# Editing a nanobody against an Enterobacteriaceae protein

The target is a protein from Enterobacteriaceae: MHQNSVTLDSAGAITRYFAKANLPTQQETLGEIVTEILKDRRNLSRKSLCAKLLCRLEHATGEEEQKHYNALIGLLFE

The starting binder is a nanobody: QVQLVESGGGLVQAGGSLRLSCAASRYTSSFRYMAWFRRAPGKEREFVAAIYLKDDVTYYADSVKGRFTISRDHAKNTVSLQMNSLRPEDTAVYYCAITSDLADLLDGDGDLYWGQGTRVTVSA

Folding the sequences together gives this model.
């Protein structure tokens, strides 16, 4: 576990670049989640979206993927 | 039986700042989020800000984004709300809340535990 301070180096910067480049857009992720909710015949709501995003966040393994899901969760509170 | 105690409310002129604090006691590790809500006279309680207690990820209502900052003191098990650039419409009783499920904060209807509130008055 790294300390709270951000350590920027060449290997770290390159890794973050490729992890970010491989992520879907916010619209693509939301579309996937809406489709999942509708296929499960559940009500589409801020709460059901949040539940799906939290599940994905819990299974996320990389920092950029976690930032992606947290940004989407933040939109539900705006 | 978690207990939440808010402090730091008061009277301030528009454009001013206040810092609210919430101390949690009898806290169990199942609680993952702390949040601030507010209720203005004649209005329903609304979400203000939340913080994830594990890694300090934060969420804000659009109306306070950029003006309010939620933060946590890990050593003292307290959560603070720094309120800057205060406006008369920020006048409300501010409530601290704690929960195990972030989704409960979206409607304020889940397994939330509340403090008694601290009053903030912003004069024109």
């Amino acid at each position: 576990m790294h300390q709270n301070s951000v350590t920027l180096d060449s290997a770290g910067a390159i890794t973050r670049y490729f992890a970010k480049a491989n992520l879907p857009t916010q619209q693509e992720t939301l579309g996937e989640i809406v489709t999942e909710i509708l296929k499960d015949r559940r009500n589409l709501s801020r709460k059901s979206l949040c539940a799906k995003l939290l599940c994905r966040l819990e299974h996320a393994t990389g920092e950029e993927e976690q930032k992606h899901y947290n940004a989407l969760i933040g939109l539900l509170f705006e | 039986q978690v207990q939440l105690v808010e402090s730091g409310g008061g009277l301030v002129q528009a454009g001013g700042s206040l810092r609210l604090s919430c101390a949690a006691s009898r806290y169990t590790s199942s609680f993952r989020y702390m949040a601030w809500f507010r209720r203005a006279p004649g209005k329903e309680r609304e979400f203000v800000a939340a913080i994830y207690l594990k890694d300090d990820v934060t969420y804000y209502a659009d109306s306070v984004k950029g003006r309010f900052t939620i933060s946590r003191d890990h050593a003292k098990n307290t959560v603070s709300l720094q309120m800057n650039s205060l406006r008369p419409e920020d006048t409300a009783v501010y409530y601290c809340a704690i929960t195990s499920d972030l989704a409960d904060l979206l409607d304020g209807d889940g397994d939330l535990y509340w403090g008694q509130g601290t009053r903030v008055t912003v004069s024109a």

All structures and outcomes here come from computing and comparing predicted complexes, not from measurement.

## Trial 1: R32K + L106F

Owing to R32K + L106F, the predicted complex strengthens, and this variant becomes the current lead. In the binder's CDR3 loop, F106 lies against the same target residues as the leucine did: R46, K47, C50, L76 and F77. The larger ring may fill this patch better. Binder position 32, in CDR1, has no lasting contact before or after, but the two effects cannot be separated.

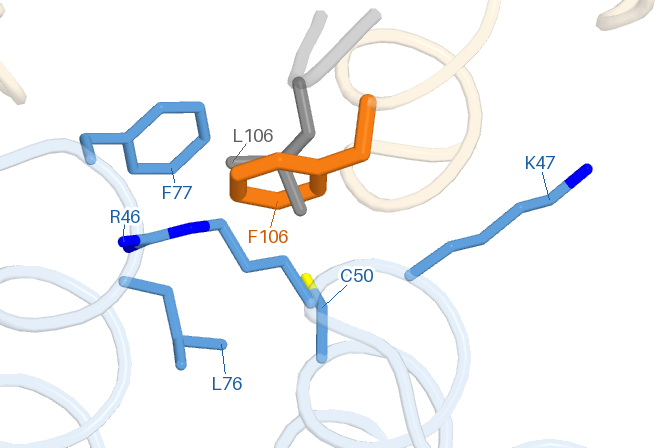
L106F beside target R46, K47, C50, L76 and F77, with the old side chain gray, the new one orange and target residues blue. Here and below, any dashes link polar atoms that lie close in one sampled model; some don't hold up in repeat predictions, and the text doesn't count them.

## Trial 2: V57T

The binder bearing V57T is predicted to perform like the current lead, so the edit is not kept. Threonine swaps a methyl for a hydroxyl at this CDR2 position, and either side chain only grazes target N70.

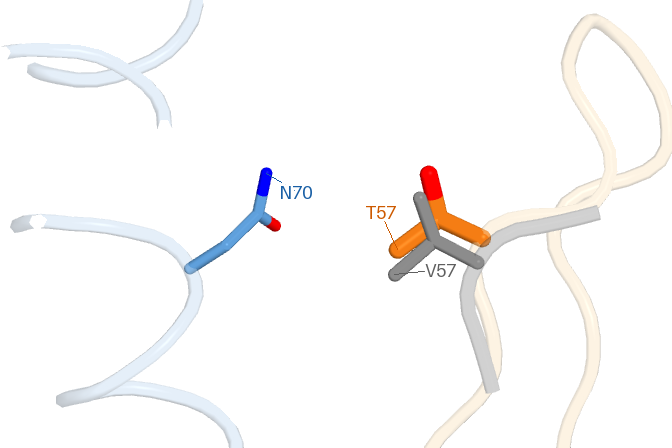
V57T beside target N70.

## Trial 3: D104Y + F106M

Computed against the current lead, D104Y + F106M is strongly negative for binding. In the lead's CDR3, D104 forms a salt bridge with target K47, while F106 covers the patch around target C50 and F77. The edits remove both that charge and that ring. The variant cannot be placed reliably on the target, and either edit could be responsible.

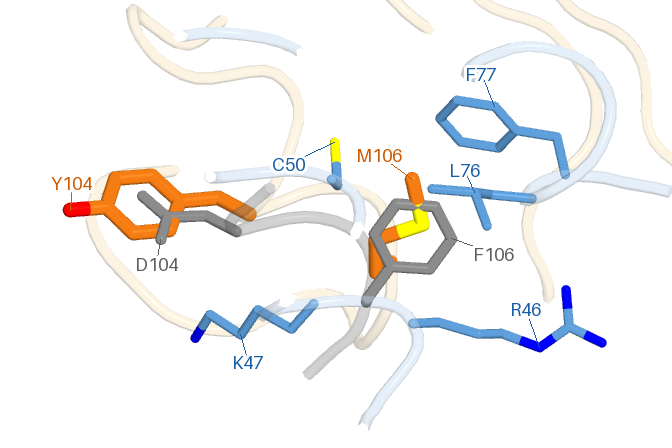
D104Y + F106M with target R46, K47, C50, L76 and F77.

## Trial 4: L102I + D104E

The L102I + D104E variant is a weaker predicted binder than the current lead. Binder L102, in CDR3, rests against target C50, L54 and F77, whereas isoleucine here misses L54. Binder E104 keeps the negative charge but loses the salt bridge to target K47. Nearby, binder A103 shifts from target C50 to K47, and binder D107 leaves K47. Even conservative edits can rearrange a loop's contacts.

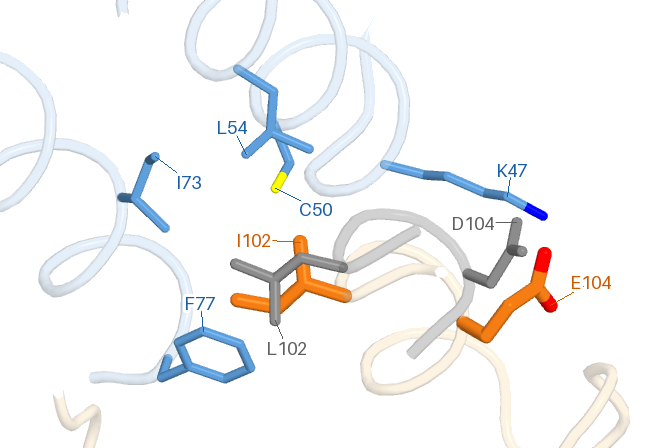
L102I + D104E with target K47, C50, L54, I73 and F77.

## Trial 5: Y59Q

Against the current lead, Y59Q is expected to lose heavily on binding. Binder Y59, in CDR2, hydrogen-bonds to target N70 and leans on target I73 and F77. With glutamine, no dependable binding arrangement emerges. Its amide can still form hydrogen bonds, which suggests that polarity alone cannot replace the tyrosine's broad ring and reach.

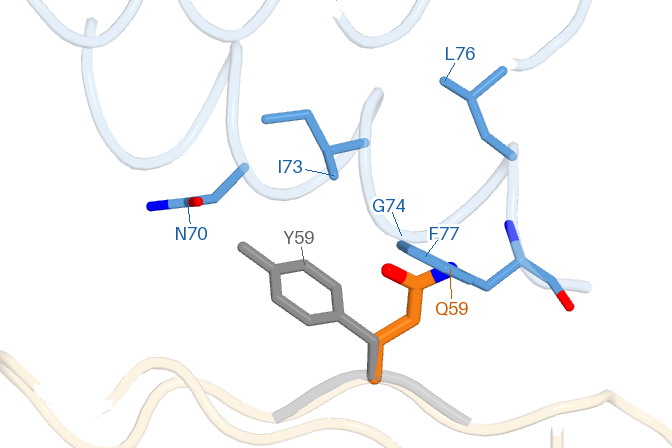
Y59Q laid onto the earlier design's pose, with target N70, I73, G74, L76 and F77.

## Trial 6: Y33M

Predicted affinity following Y33M turns out much lower. Binder Y33, in CDR1, only brushes target L54, yet methionine leaves the binder's placement uncertain. So light a contact does not explain the loss; perhaps the ring supports the binder's own loops.

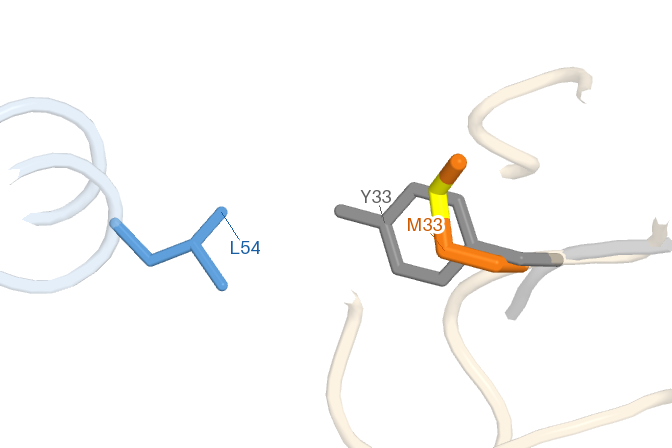
Y33M beside target L54.

## Trial 7: D101N + F106L

With D101N + F106L, the modelled complex stays about as strong as before, and neither edit is kept. In CDR3, position 101 loses its faint contact with target L54, while the restored leucine meets the same target residues as the phenylalanine. Binder D109 gains a backbone hydrogen bond to target K47 as binder D107 loses contact with it. Leucine thus looks workable at 106, although the two edits could be offsetting each other.

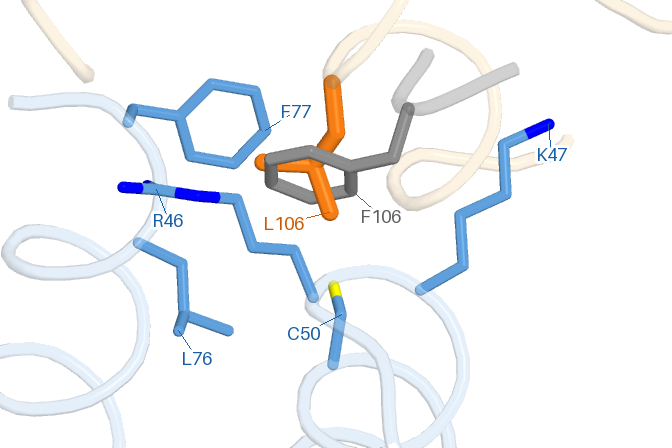
F106L with target R46, K47, C50, L76 and F77.

## Trial 8: L102I

The binder bearing L102I alone underperforms the current lead in prediction. Isoleucine still reaches target C50, L54 and F77, but its neighbours suffer: binder A103 leaves target C50, and binder D104 and D107 lose their hold on target K47. Isoleucine branches closer to the backbone than leucine, which may disturb how the loop sits.

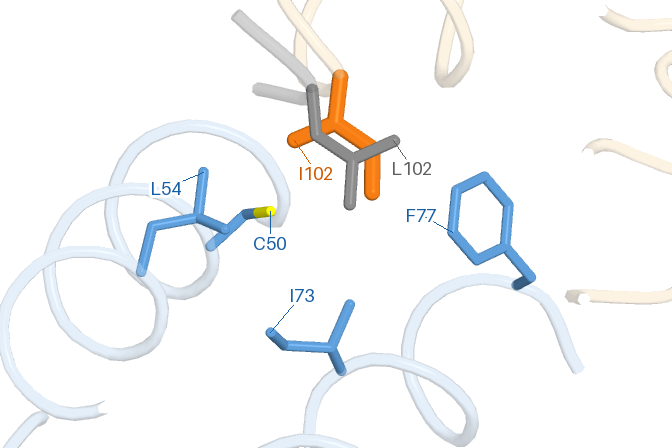
L102I with target C50, L54, I73 and F77.

## Trial 9: Y59I + A103Y

The computed outcome of Y59I + A103Y is sharply negative for binding relative to the current lead, and no trustworthy pose emerges. Isoleucine cannot reproduce the tyrosine's hydrogen bond to target N70. In CDR3, the small A103 sits against target C50 and A51, where a tyrosine may not fit. Either change could account for the loss.

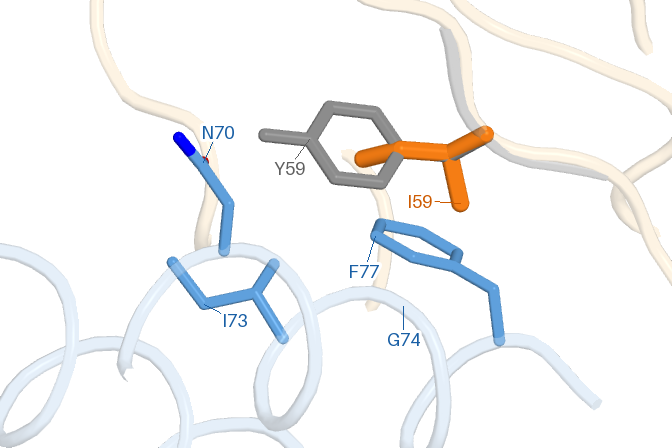
Y59I laid onto the earlier design's pose, with target N70, I73, G74 and F77.

## Trial 10: Y59L

Set against the current lead, the Y59L variant is predicted to be a far weaker binder. Its position on the target is unresolved. Leucine offers hydrophobic surface for target I73 and F77, but no hydroxyl for target N70. Together with the glutamine and isoleucine variants, this suggests that the site favors a ring and a polar tip together.

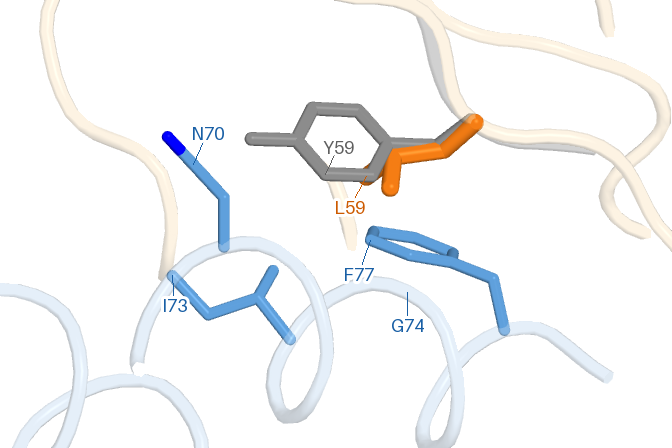
Y59L laid onto the earlier design's pose, with target N70, I73, G74 and F77.

## Trial 11: L112V

Against the current lead, L112V is expected to win on binding, and it is carried forward alongside R32K + L106F. Neither leucine nor valine at this CDR3 position makes a persistent contact with the target, so the contacts leave the gain unexplained.

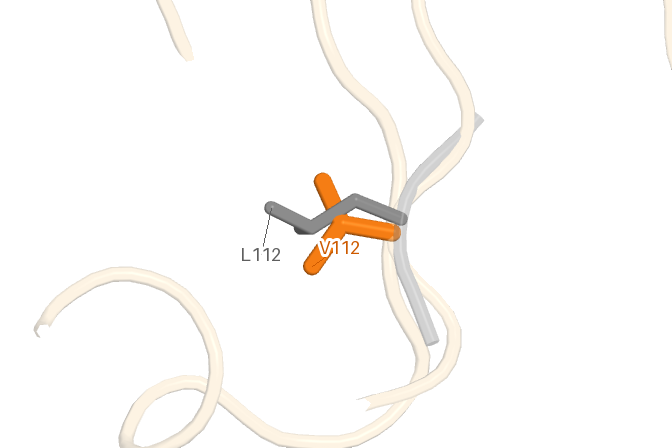
L112V, with no target residue close enough to be drawn.

## Trial 12: D101I + F106Y

Computed affinity following D101I + F106Y turns out far lower, and the variant has no convincing pose. Binder D101, which skims target L54, becomes hydrophobic, while binder F106 gains a hydroxyl. That hydroxyl might be costly to bury near target C50, L76 and F77, but the edit at 101 could equally be the cause.

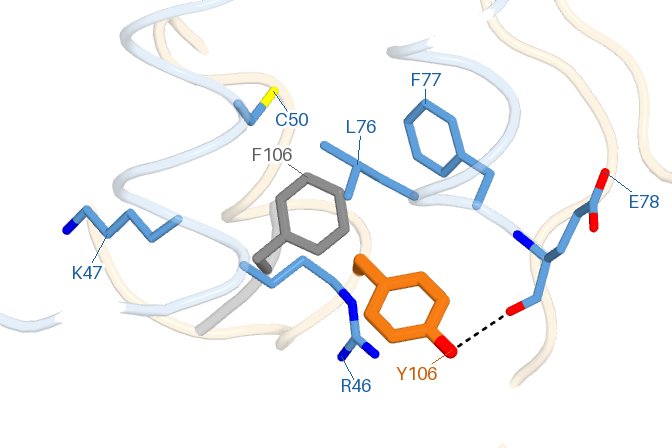
F106Y with target R46, K47, C50, L76, F77 and E78.

## Trial 13: V57T

Owing to V57T, now made on the lead containing V112, the predicted complex weakens. Both side chains again just brush target N70, so the contacts offer no explanation. The same edit was neutral earlier, a reminder that a result need not transfer between closely related designs.

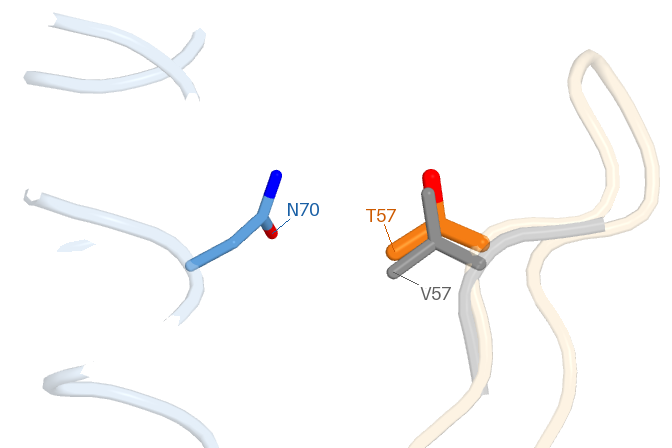
V57T beside target N70.

## Trial 14: D101N

The binder bearing D101N is predicted to fall far short of the current lead. The neutral amide loses the aspartate's slight contact with target L54, and binder A103 gains one with target K47. These small shifts hardly explain so large a drop, which may instead reflect a change within CDR3.

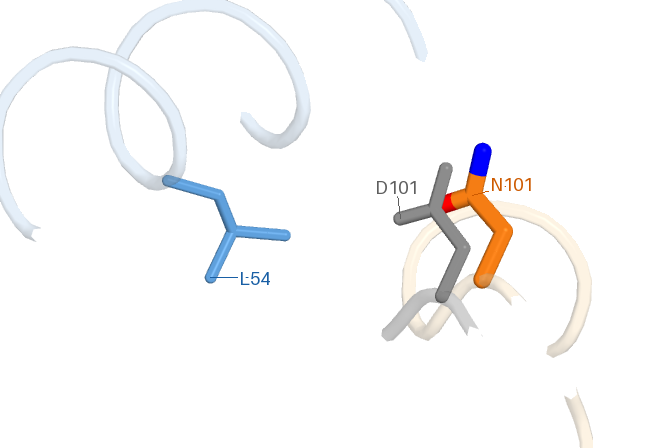
D101N beside target L54.

## Trial 15: D101N + G108P

Computed against the current lead, D101N + G108P is positive for binding, and both edits are carried forward. Binder N101 grazes target L54 as the aspartate did, and CDR3 position 108 has no lasting target contact as either glycine or proline. Only G108P separates this variant from the previous one, so it accounts for the recovery when N101 is present. Proline restricts the backbone and may steady the loop, though its effect alongside D101 is untested.

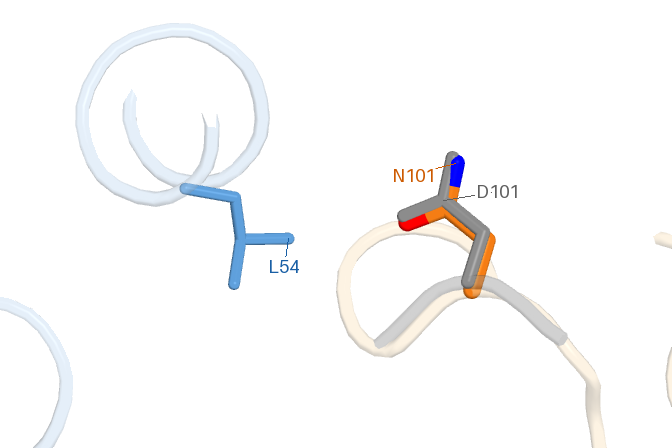
D101N beside target L54.

## Trial 16: D104N + F106D

The D104N + F106D variant is modelled as a much weaker binder than the current lead, with no reliable placement. Asparagine removes the charge that paired with target K47, and aspartate replaces the ring facing target C50, L76 and F77. A carboxylate probably suits that nonpolar surface poorly, even with target R46 and K47 nearby, but neither edit is tested alone.

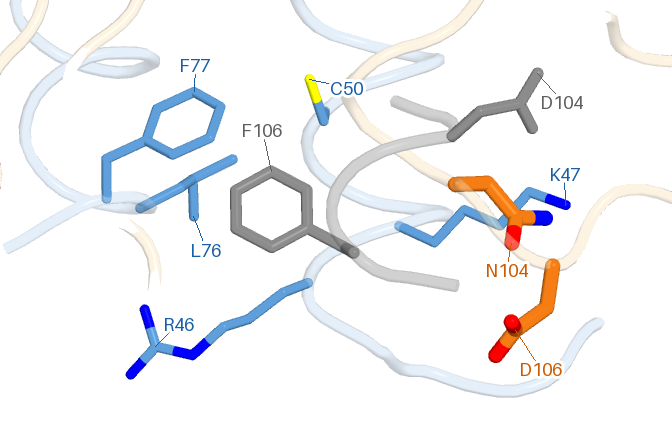
D104N + F106D laid onto the earlier design's pose, with target R46, K47, C50, L76 and F77.

## The final design and what the target wants

The best design comes from trial 15 and carries R32K + D101N + L106F + G108P + L112V. It is predicted to bind far better than the start, with moderate confidence in the modelled interface.

Its sequence is: QVQLVESGGGLVQAGGSLRLSCAASRYTSSFKYMAWFRRAPGKEREFVAAIYLKDDVTYYADSVKGRFTISRDHAKNTVSLQMNSLRPEDTAVYYCAITSNLADLFDPDGDVYWGQGTRVTVSA

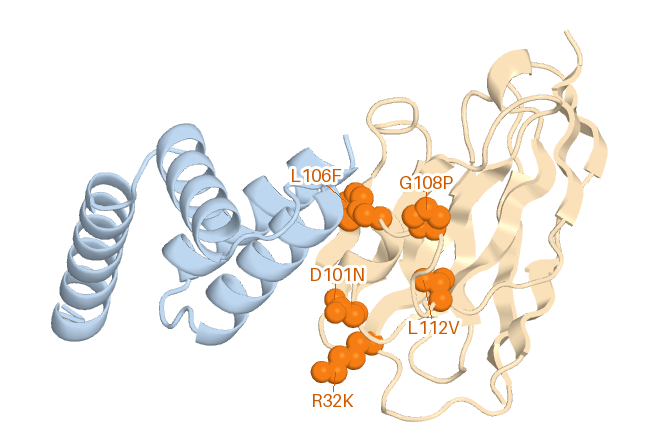
The final complex, with the target pale blue, the binder pale orange and side chains that differ from the start as orange spheres.

The predictions favor hydrophobic packing on this mostly helical site, especially around target F77, which meets binder F47, Y59, L102, L105 and F106. Binder position 59 does best as tyrosine, which also hydrogen-bonds to target N70. Position 102 prefers leucine to isoleucine, and 106 suits phenylalanine or leucine. Methionine, tyrosine and aspartate at 106, like tyrosine in place of the small A103, appear only in paired edits that fare badly, so they are suspect without being individually to blame.

Charge pairs complete the interface. Binder D104 and D107 form salt bridges with target K47, and every variant replacing D104 does worse, though always with a second edit. In the binder's framework, K65 pairs with target E78, while binder D62 puts a like charge near it; neither position is tested.

Beyond these contacts, the predictions favor keeping binder Y33 and V57, using valine at 112, and accompanying N101 with P108. They argue against replacing Y59 with an aliphatic or amide side chain, moving the branch point at 102, or assuming that a residue with little target contact is free to change.